Substitutions in a minibinder for a Myxococcus ABM domain-containing protein

Target sequence: MAVMVMVKLRSQSEYDAVARELVRRGVTSTALLSHVSAATDEGFLVVDIWPSRQAWEQFVSSKLEPCMKAVPGIARPEVRIFEAYNVGWPGRMAEAEEQPQAH

Starting binder sequence: GFEELAGEIPRVVRDPEDRELVADFYEMADILIAYLRDSGRPPASERELLKAIIRAQYLRLRRRLRDPRARRFLERIYRAAMAEIDALA

Backbone model:
Amino acid sequence: MAVMVMVKLRSQSEYDAVARELVRRGVTSTALLSHVSAATDEGFLVVDIWPSRQAWEQFVSSKLEPCMKAVPGIARPEVRIFEAYNVGWPGRMAEAEEQPQAH
Amino acid sequence: GFEELAGEIPRVVRDPEDRELVADFYEMADILIAYLRDSGRPPASERELLKAIIRAQYLRLRRRLRDPRARRFLERIYRAAMAEIDALA
Repeated sequence: MAVMVMVKLRSQSEYDAVARELVRRGVTSTALLSHVSAATDEGFLVVDIWPSRQAWEQFVSSKLEPCMKAVPGIARPEVRIFEAYNVGWPGRMAEAEEQPQAH
Repeated sequence: GFEELAGEIPRVVRDPEDRELVADFYEMADILIAYLRDSGRPPASERELLKAIIRAQYLRLRRRLRDPRARRFLERIYRAAMAEIDALA
């Protein structure tokens, strides 16, 4: 079951620091399906789609948590995980819309 | 096939840093294949998306690996992963 993972960070600076650490450690291969991040009124929000909760947890324990521990002063982010009800892709949605109803 | 390649990584890829990168690539592909297999008969659009994800990461890692032997082995992993996904059609 794919999951939607929401991660709230305090700032874009925290996001960028973690991202630089992932690059420095050479993290290049993940099972991540989709990644979106944006500034919000309350900080910085990351929304990921992972193929399973286990895939996310493996990434956290083996890659993300060590990277975050290497960033001085980083706060523990708020993480919320939801089972994905529907996961849509632009090509998949466009294909469905290109089949008009016959009249 | 794809499953047997995991055991070859420590033997074929001697540099420890390269070995970790290749092992991460294998694990990523294995997770994505399992995700598709658990779907039963995944639609072509989903199979093509996950193949594109694996391909992008393969191309990026291939450029980073300098050892021709490690690059050839990575290609074997990549081709086996593509074949596994195609077999789910």

All structures and binding outcomes here are computational predictions, and none has been measured.

Round 1. The starting binder is the first reference, and it receives F25L and L50Q together. F25, in helix 2, grazes target S29, while L50, in helix 3, rests against target L33. The pair is disfavored by the calculation, which finds no reliable binding arrangement. A polar glutamine may be a poor partner for a leucine, but the loss of the phenylalanine ring could matter as well.

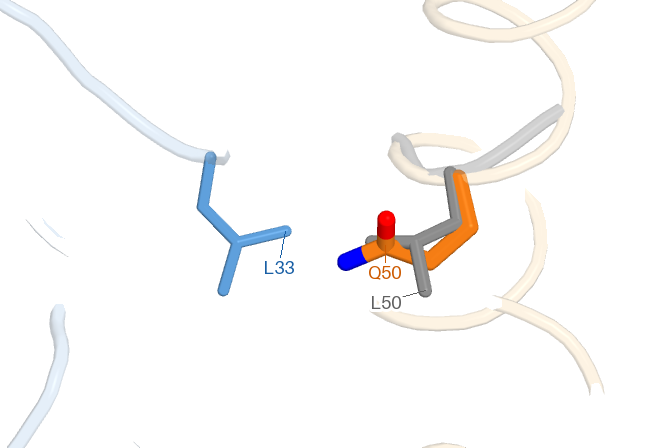
L50Q beside target L33, with the variant overlaid on the reference pose, the old side chain in gray, the new one in orange and target residues in blue. In every panel, a dashed line is a polar contact in that particular model; some don't hold up in repeat predictions, and the text doesn't count them.

Round 2. D24N replaces a helix 2 aspartate that forms a salt bridge with target K63. The modelled interface deteriorates, and the binder's placement becomes uncertain. Asparagine has nearly the shape of aspartate but no charge, which suggests that attraction to the lysine is what this position contributes.

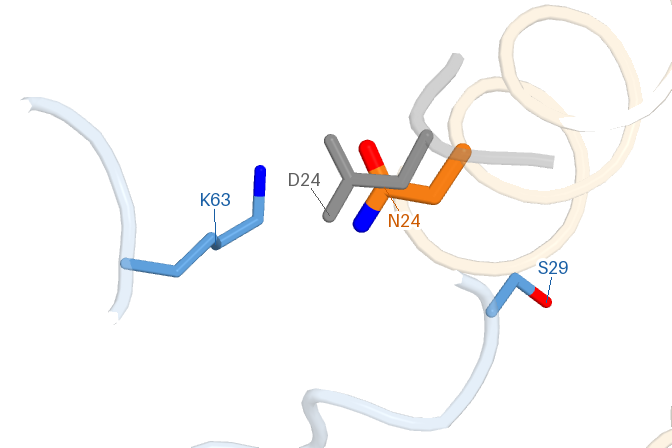
Binder substitution D24N with target S29 and K63.

Round 3. Binder L32, in helix 2, lies against target A31, and L32F puts an aromatic ring in its place. The variant comes out behind in the prediction. No trustworthy pose emerges, so the new contacts are unknown. One possibility is that the rigid ring needs more room than this spot offers.

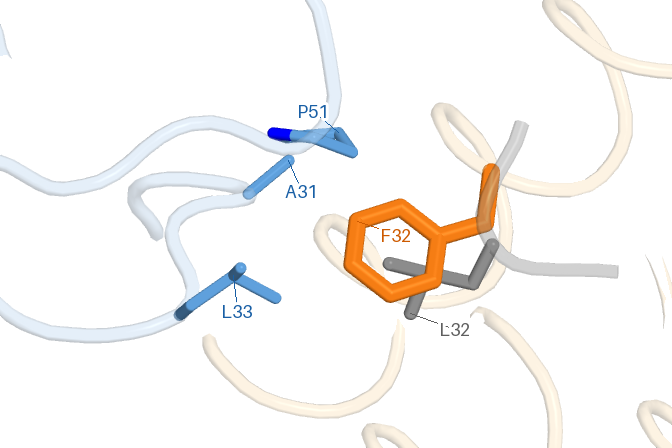
Binder substitution L32F with target A31, L33 and P51.

Round 4. L32I changes the same neighbor of target A31, keeping its size and hydrophobicity. The calculation disfavors it and cannot dock the binder convincingly. Bulk alone therefore cannot explain this position's sensitivity. Isoleucine branches closer to the backbone than leucine, which may spoil the fit or make it less comfortable in a helix.

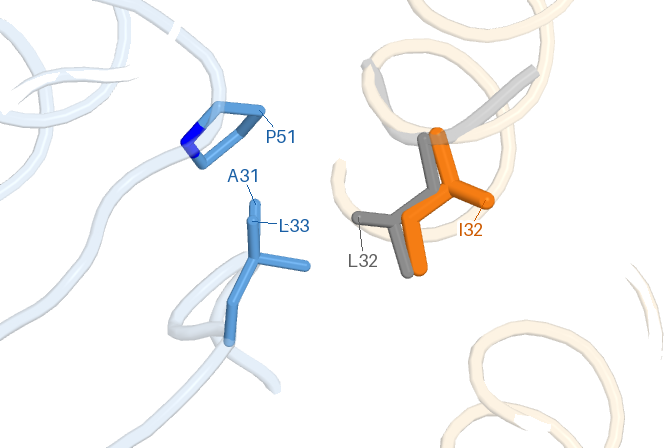
Binder substitution L32I, overlaid on the reference pose, with target A31, L33 and P51.

Round 5. L32M is combined with R60Y. Binder L32 contacts target A31, and R60, in helix 3, hydrogen-bonds to the backbone of target T28. Together the substitutions are predicted to destabilize the complex, leaving its geometry in doubt. Methionine may not reproduce leucine's fit, and tyrosine may not replace arginine's hydrogen bond, but their effects cannot be separated.

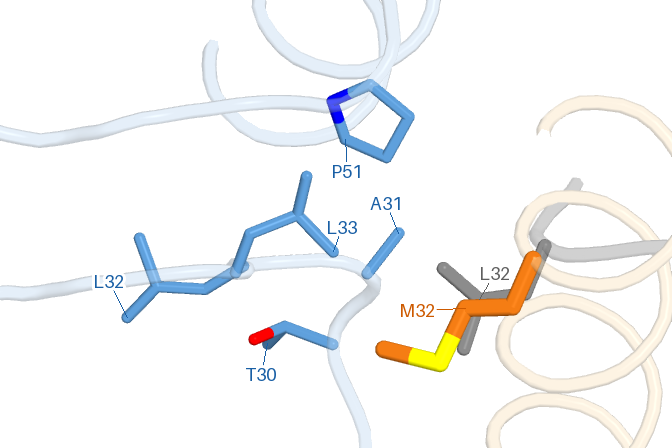
Binder substitution L32M with target T30, A31, L32, L33 and P51.

Round 6. L21I and L32I change two leucines in helix 2. The first lightly brushes target G26 and T28, and the second sits on target A31. This variant falls behind the reference in the prediction, again without a dependable pose. Since L32I is unfavorable alone, the result says little about L21I.

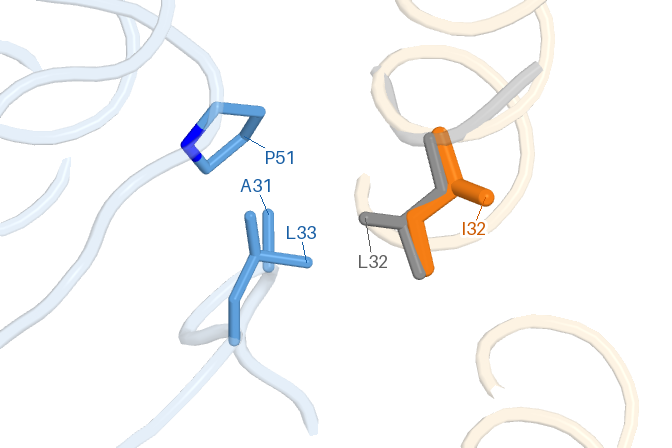
Binder substitution L32I from the double variant, overlaid on the reference pose, with target A31, L33 and P51.

Round 7. L50F enlarges the helix 3 side chain that rests on target L33. The modelled interface is about as good as before, and the starting binder remains the reference. F50 keeps the contact with target L33, although binder Y35 loses its own, and binder R64 gains a hydrogen bond to the backbone of target G26. Position 50 seems to accept a larger hydrophobic group without profiting from it.

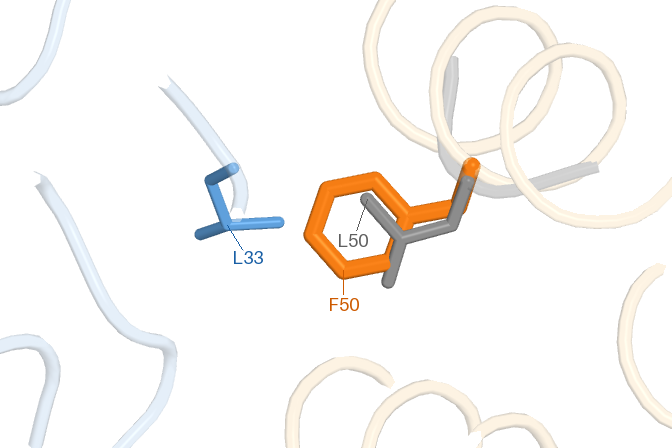
Binder substitution L50F with target L33.

Round 8. E46K reverses the charge of a helix 3 residue that has no consistent contact with the target. The modelled interface improves greatly, and this variant becomes the reference. K46 now lies against target W89. Lysine's long hydrocarbon stem can cover part of a tryptophan ring, and its positive charge can interact favorably with the ring's electrons. Either could help explain the gain, as could removing a negative charge from the region of target E95.

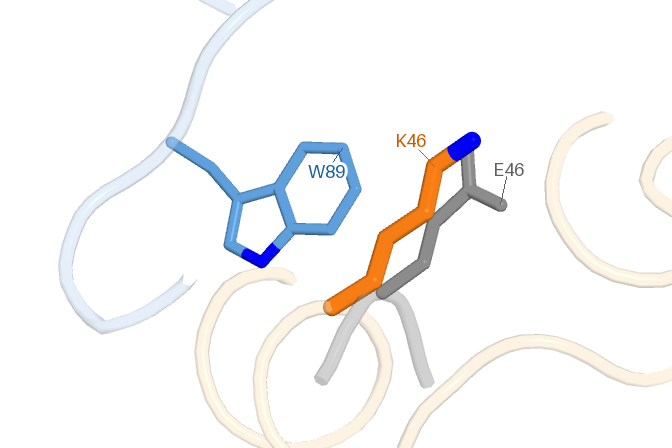
Binder substitution E46K with target W89.

Round 9. I53V shortens a helix 3 side chain that, in the current reference, just reaches target L32 and L33. The calculation strongly disfavors it. V53 has no lasting contact with the target, so the missing methyl group probably leaves a gap beside these leucines. A contact that looks marginal can still matter, though altered packing within the binder might also contribute.

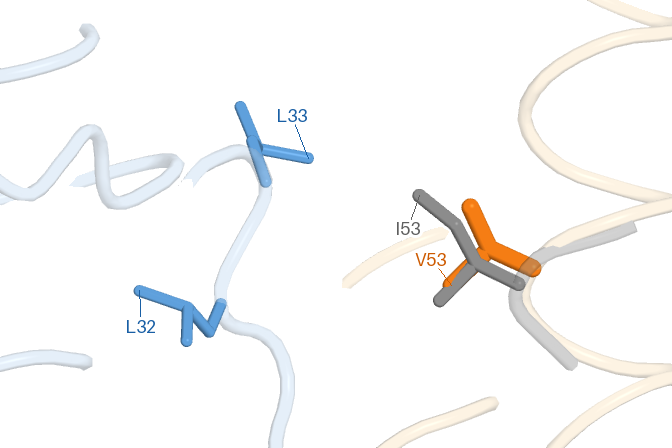
Binder substitution I53V with target L32 and L33.

Round 10. L32F returns, this time with K46 present, and the leucine it replaces still contacts target A31. The variant comes out far behind in the prediction. F32 reaches target A31, L33 and P51, but the binder shifts. Binder P43 gains contact with target E95, and binder R64 hydrogen-bonds to the backbone of target G26. Meanwhile binder M28 leaves target A31, and binder Q57 loses both its packing against target S29 and its hydrogen bond to the backbone of target T30. The ring appears to win its contacts by displacing more useful ones.

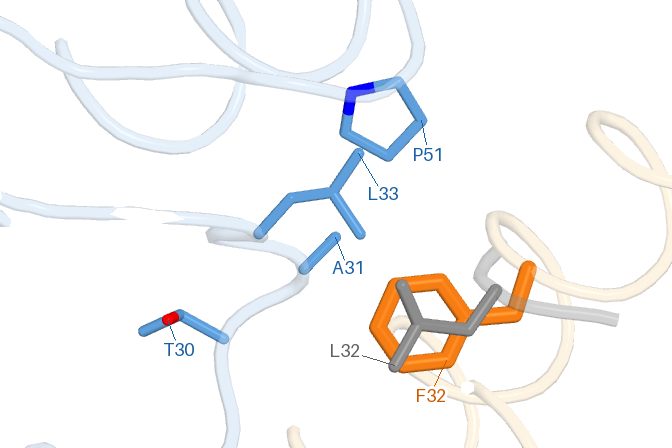
Binder substitution L32F in the K46 background, with target T30, A31, L33 and P51.

Round 11. L21K and D38E are made together in helix 2. L21 skims target G26 and T28, while D38 has no stable partner on the target. The pair is predicted to stabilize the complex, and both substitutions join the reference. K21 settles against target G26 and E38 just reaches target M1, while binder Y35 loses contact with target A2. Longer side chains may suit these outlying positions, but neither substitution can be credited individually.

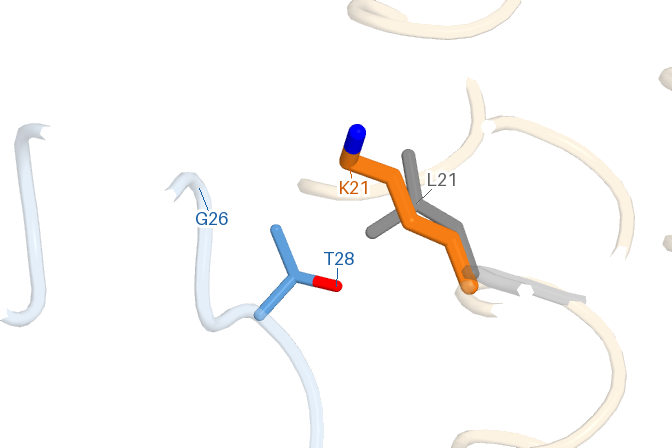
Binder substitution L21K with target G26 and T28.

Round 12. Y35H is paired with L50K. Y35, in helix 2, covers target L33 and P51, and L50 lightly touches target L33. The modelled interface deteriorates sharply, and no credible pose is found. Histidine offers a smaller, more polar ring, and lysine brings a charge toward the same hydrophobic patch. Either could be responsible, although the result is consistent with round 1, which also puts a polar residue at position 50.

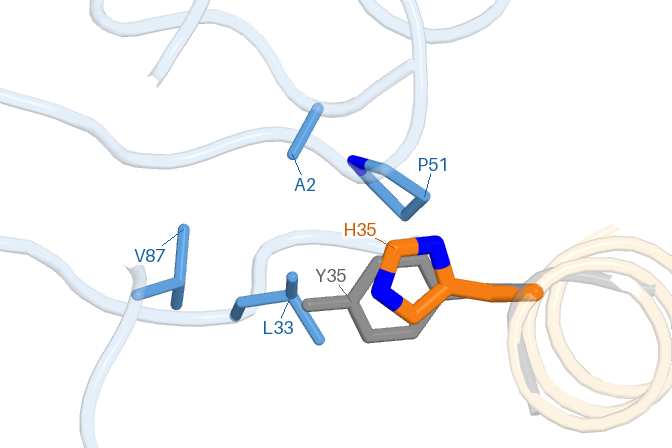
Binder substitution Y35H, overlaid on the reference pose, with target A2, L33, P51 and V87.

Round 13. A44L enlarges a residue at the start of helix 3 whose backbone hydrogen-bonds to target E95. The prediction is essentially level with the reference, which stays as it is. L44 preserves that bond, as one might expect of an interaction made by the main chain. Elsewhere, binder Y35 regains target A2, and binder E27 loses a hydrogen bond to target Q58.

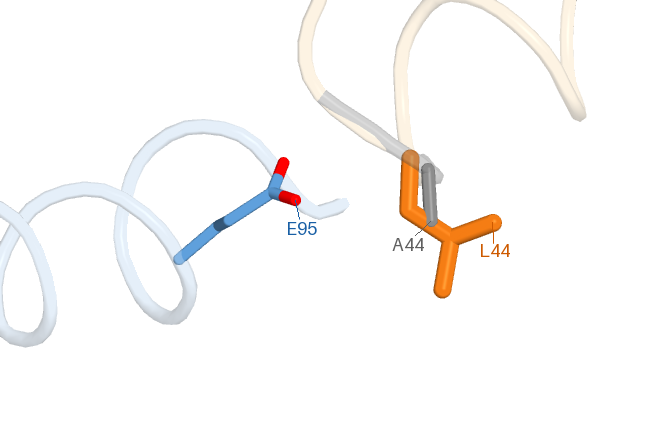
Binder substitution A44L with target E95.

Round 14. L49D puts a short, acidic side chain in place of a helix 3 leucine that nestles against target W89 and P90. It is predicted to destabilize the complex substantially. D49 makes no persistent target contact. Binder A44 and S45 also lose their backbone hydrogen bonds to target E95, and S45 loses its bond to target W89. Binder Y35 picks up target A2 and binder E38 bonds to the backbone of target M1, evidently without compensating. Nonpolar packing at position 49 probably helps hold the neighboring polar contacts in place.

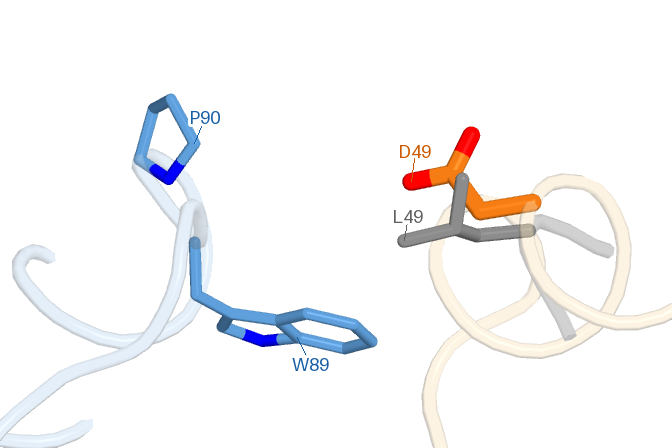
Binder substitution L49D with target W89 and P90.

Round 15. L49Y replaces the same leucine, still resting on target W89 and P90, with a tyrosine. The calculation favors the change, and it is carried into the reference. Y49 retains that packing and adds a hydrogen bond to the backbone of target L33. Binder I53 now sits firmly on target L33, and binder E38 bonds to the backbone of target M1. Tyrosine likely succeeds where aspartate does not because its ring supplies a broad nonpolar surface while carrying a polar tip farther out.

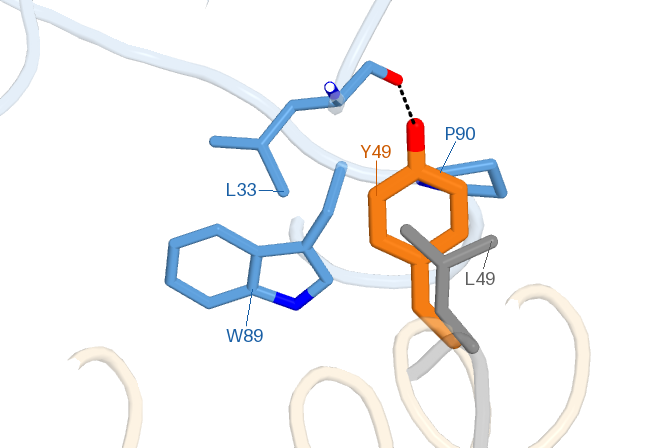
Binder substitution L49Y with target L33, W89 and P90.

Round 16. A44G removes the methyl group from the residue whose backbone bonds to target E95. The calculation shows no appreciable change, so alanine is retained. G44 makes the same hydrogen bond. With glycine, alanine and leucine faring alike, the side chain here appears to matter little.

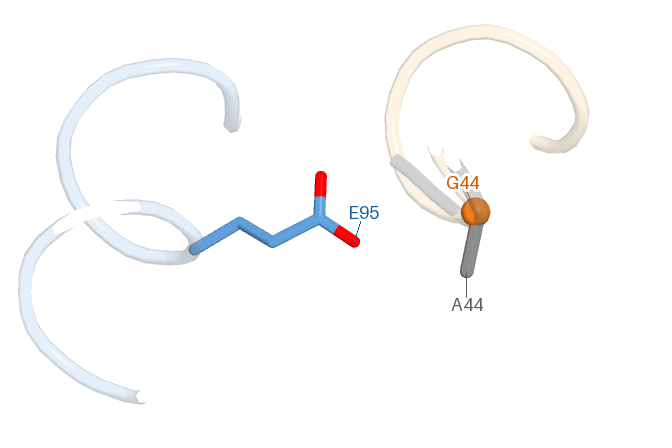
Binder substitution A44G with target E95.

The best design carries L21K, D38E, E46K and L49Y. It comes out far ahead of the starting binder in the prediction, and its interface is modelled with confidence.

Final binder sequence: GFEELAGEIPRVVRDPEDREKVADFYEMADILIAYLRESGRPPASKREYLKAIIRAQYLRLRRRLRDPRARRFLERIYRAAMAEIDALA

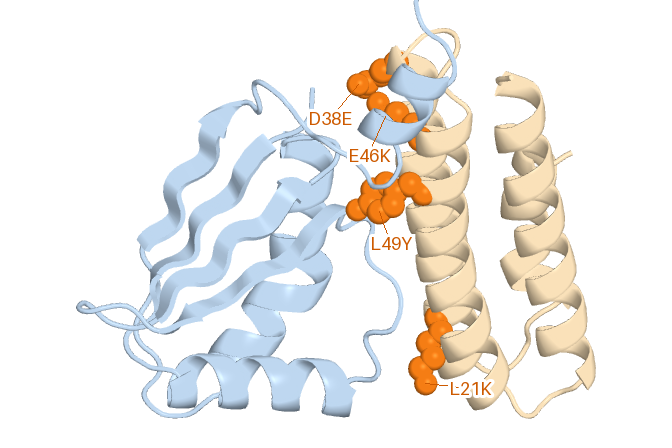
The whole final complex, with the target in pale blue, the binder in pale orange and side chains that differ from the start as orange spheres.

The predictions favor a binder that covers the target's S29 to L33 stretch and nearby P51 with closely fitted, mostly hydrophobic side chains. Binder M28, I31, L32, Y35, L50 and I53 supply this surface, with Q57 hydrogen-bonding to the backbone of target T30. Position 32 prefers leucine to phenylalanine or isoleucine, and position 53 prefers isoleucine to the shorter valine. Position 50 accepts leucine or phenylalanine. Polar replacements at positions 35 and 50 look risky, although they are tested only alongside other changes.

Around target W89 and P90, the calculation favors lysine at binder position 46 and tyrosine at 49, whose ring packs while its hydroxyl can reach the target backbone. Binder S45 and the backbone of position 44 add hydrogen bonds to target E95, leaving the side chain at 44 free to vary. Target K63 is met by acidic binder residues E20 and D24, and the charge at 24 appears worth preserving. Binder K21 and E38 are favored as a pair. The main things to avoid, by these predictions, are acidic side chains at 46 or 49, a neutralized position 24, a shortened position 53, and extra bulk at 32 that pushes the binder out of place.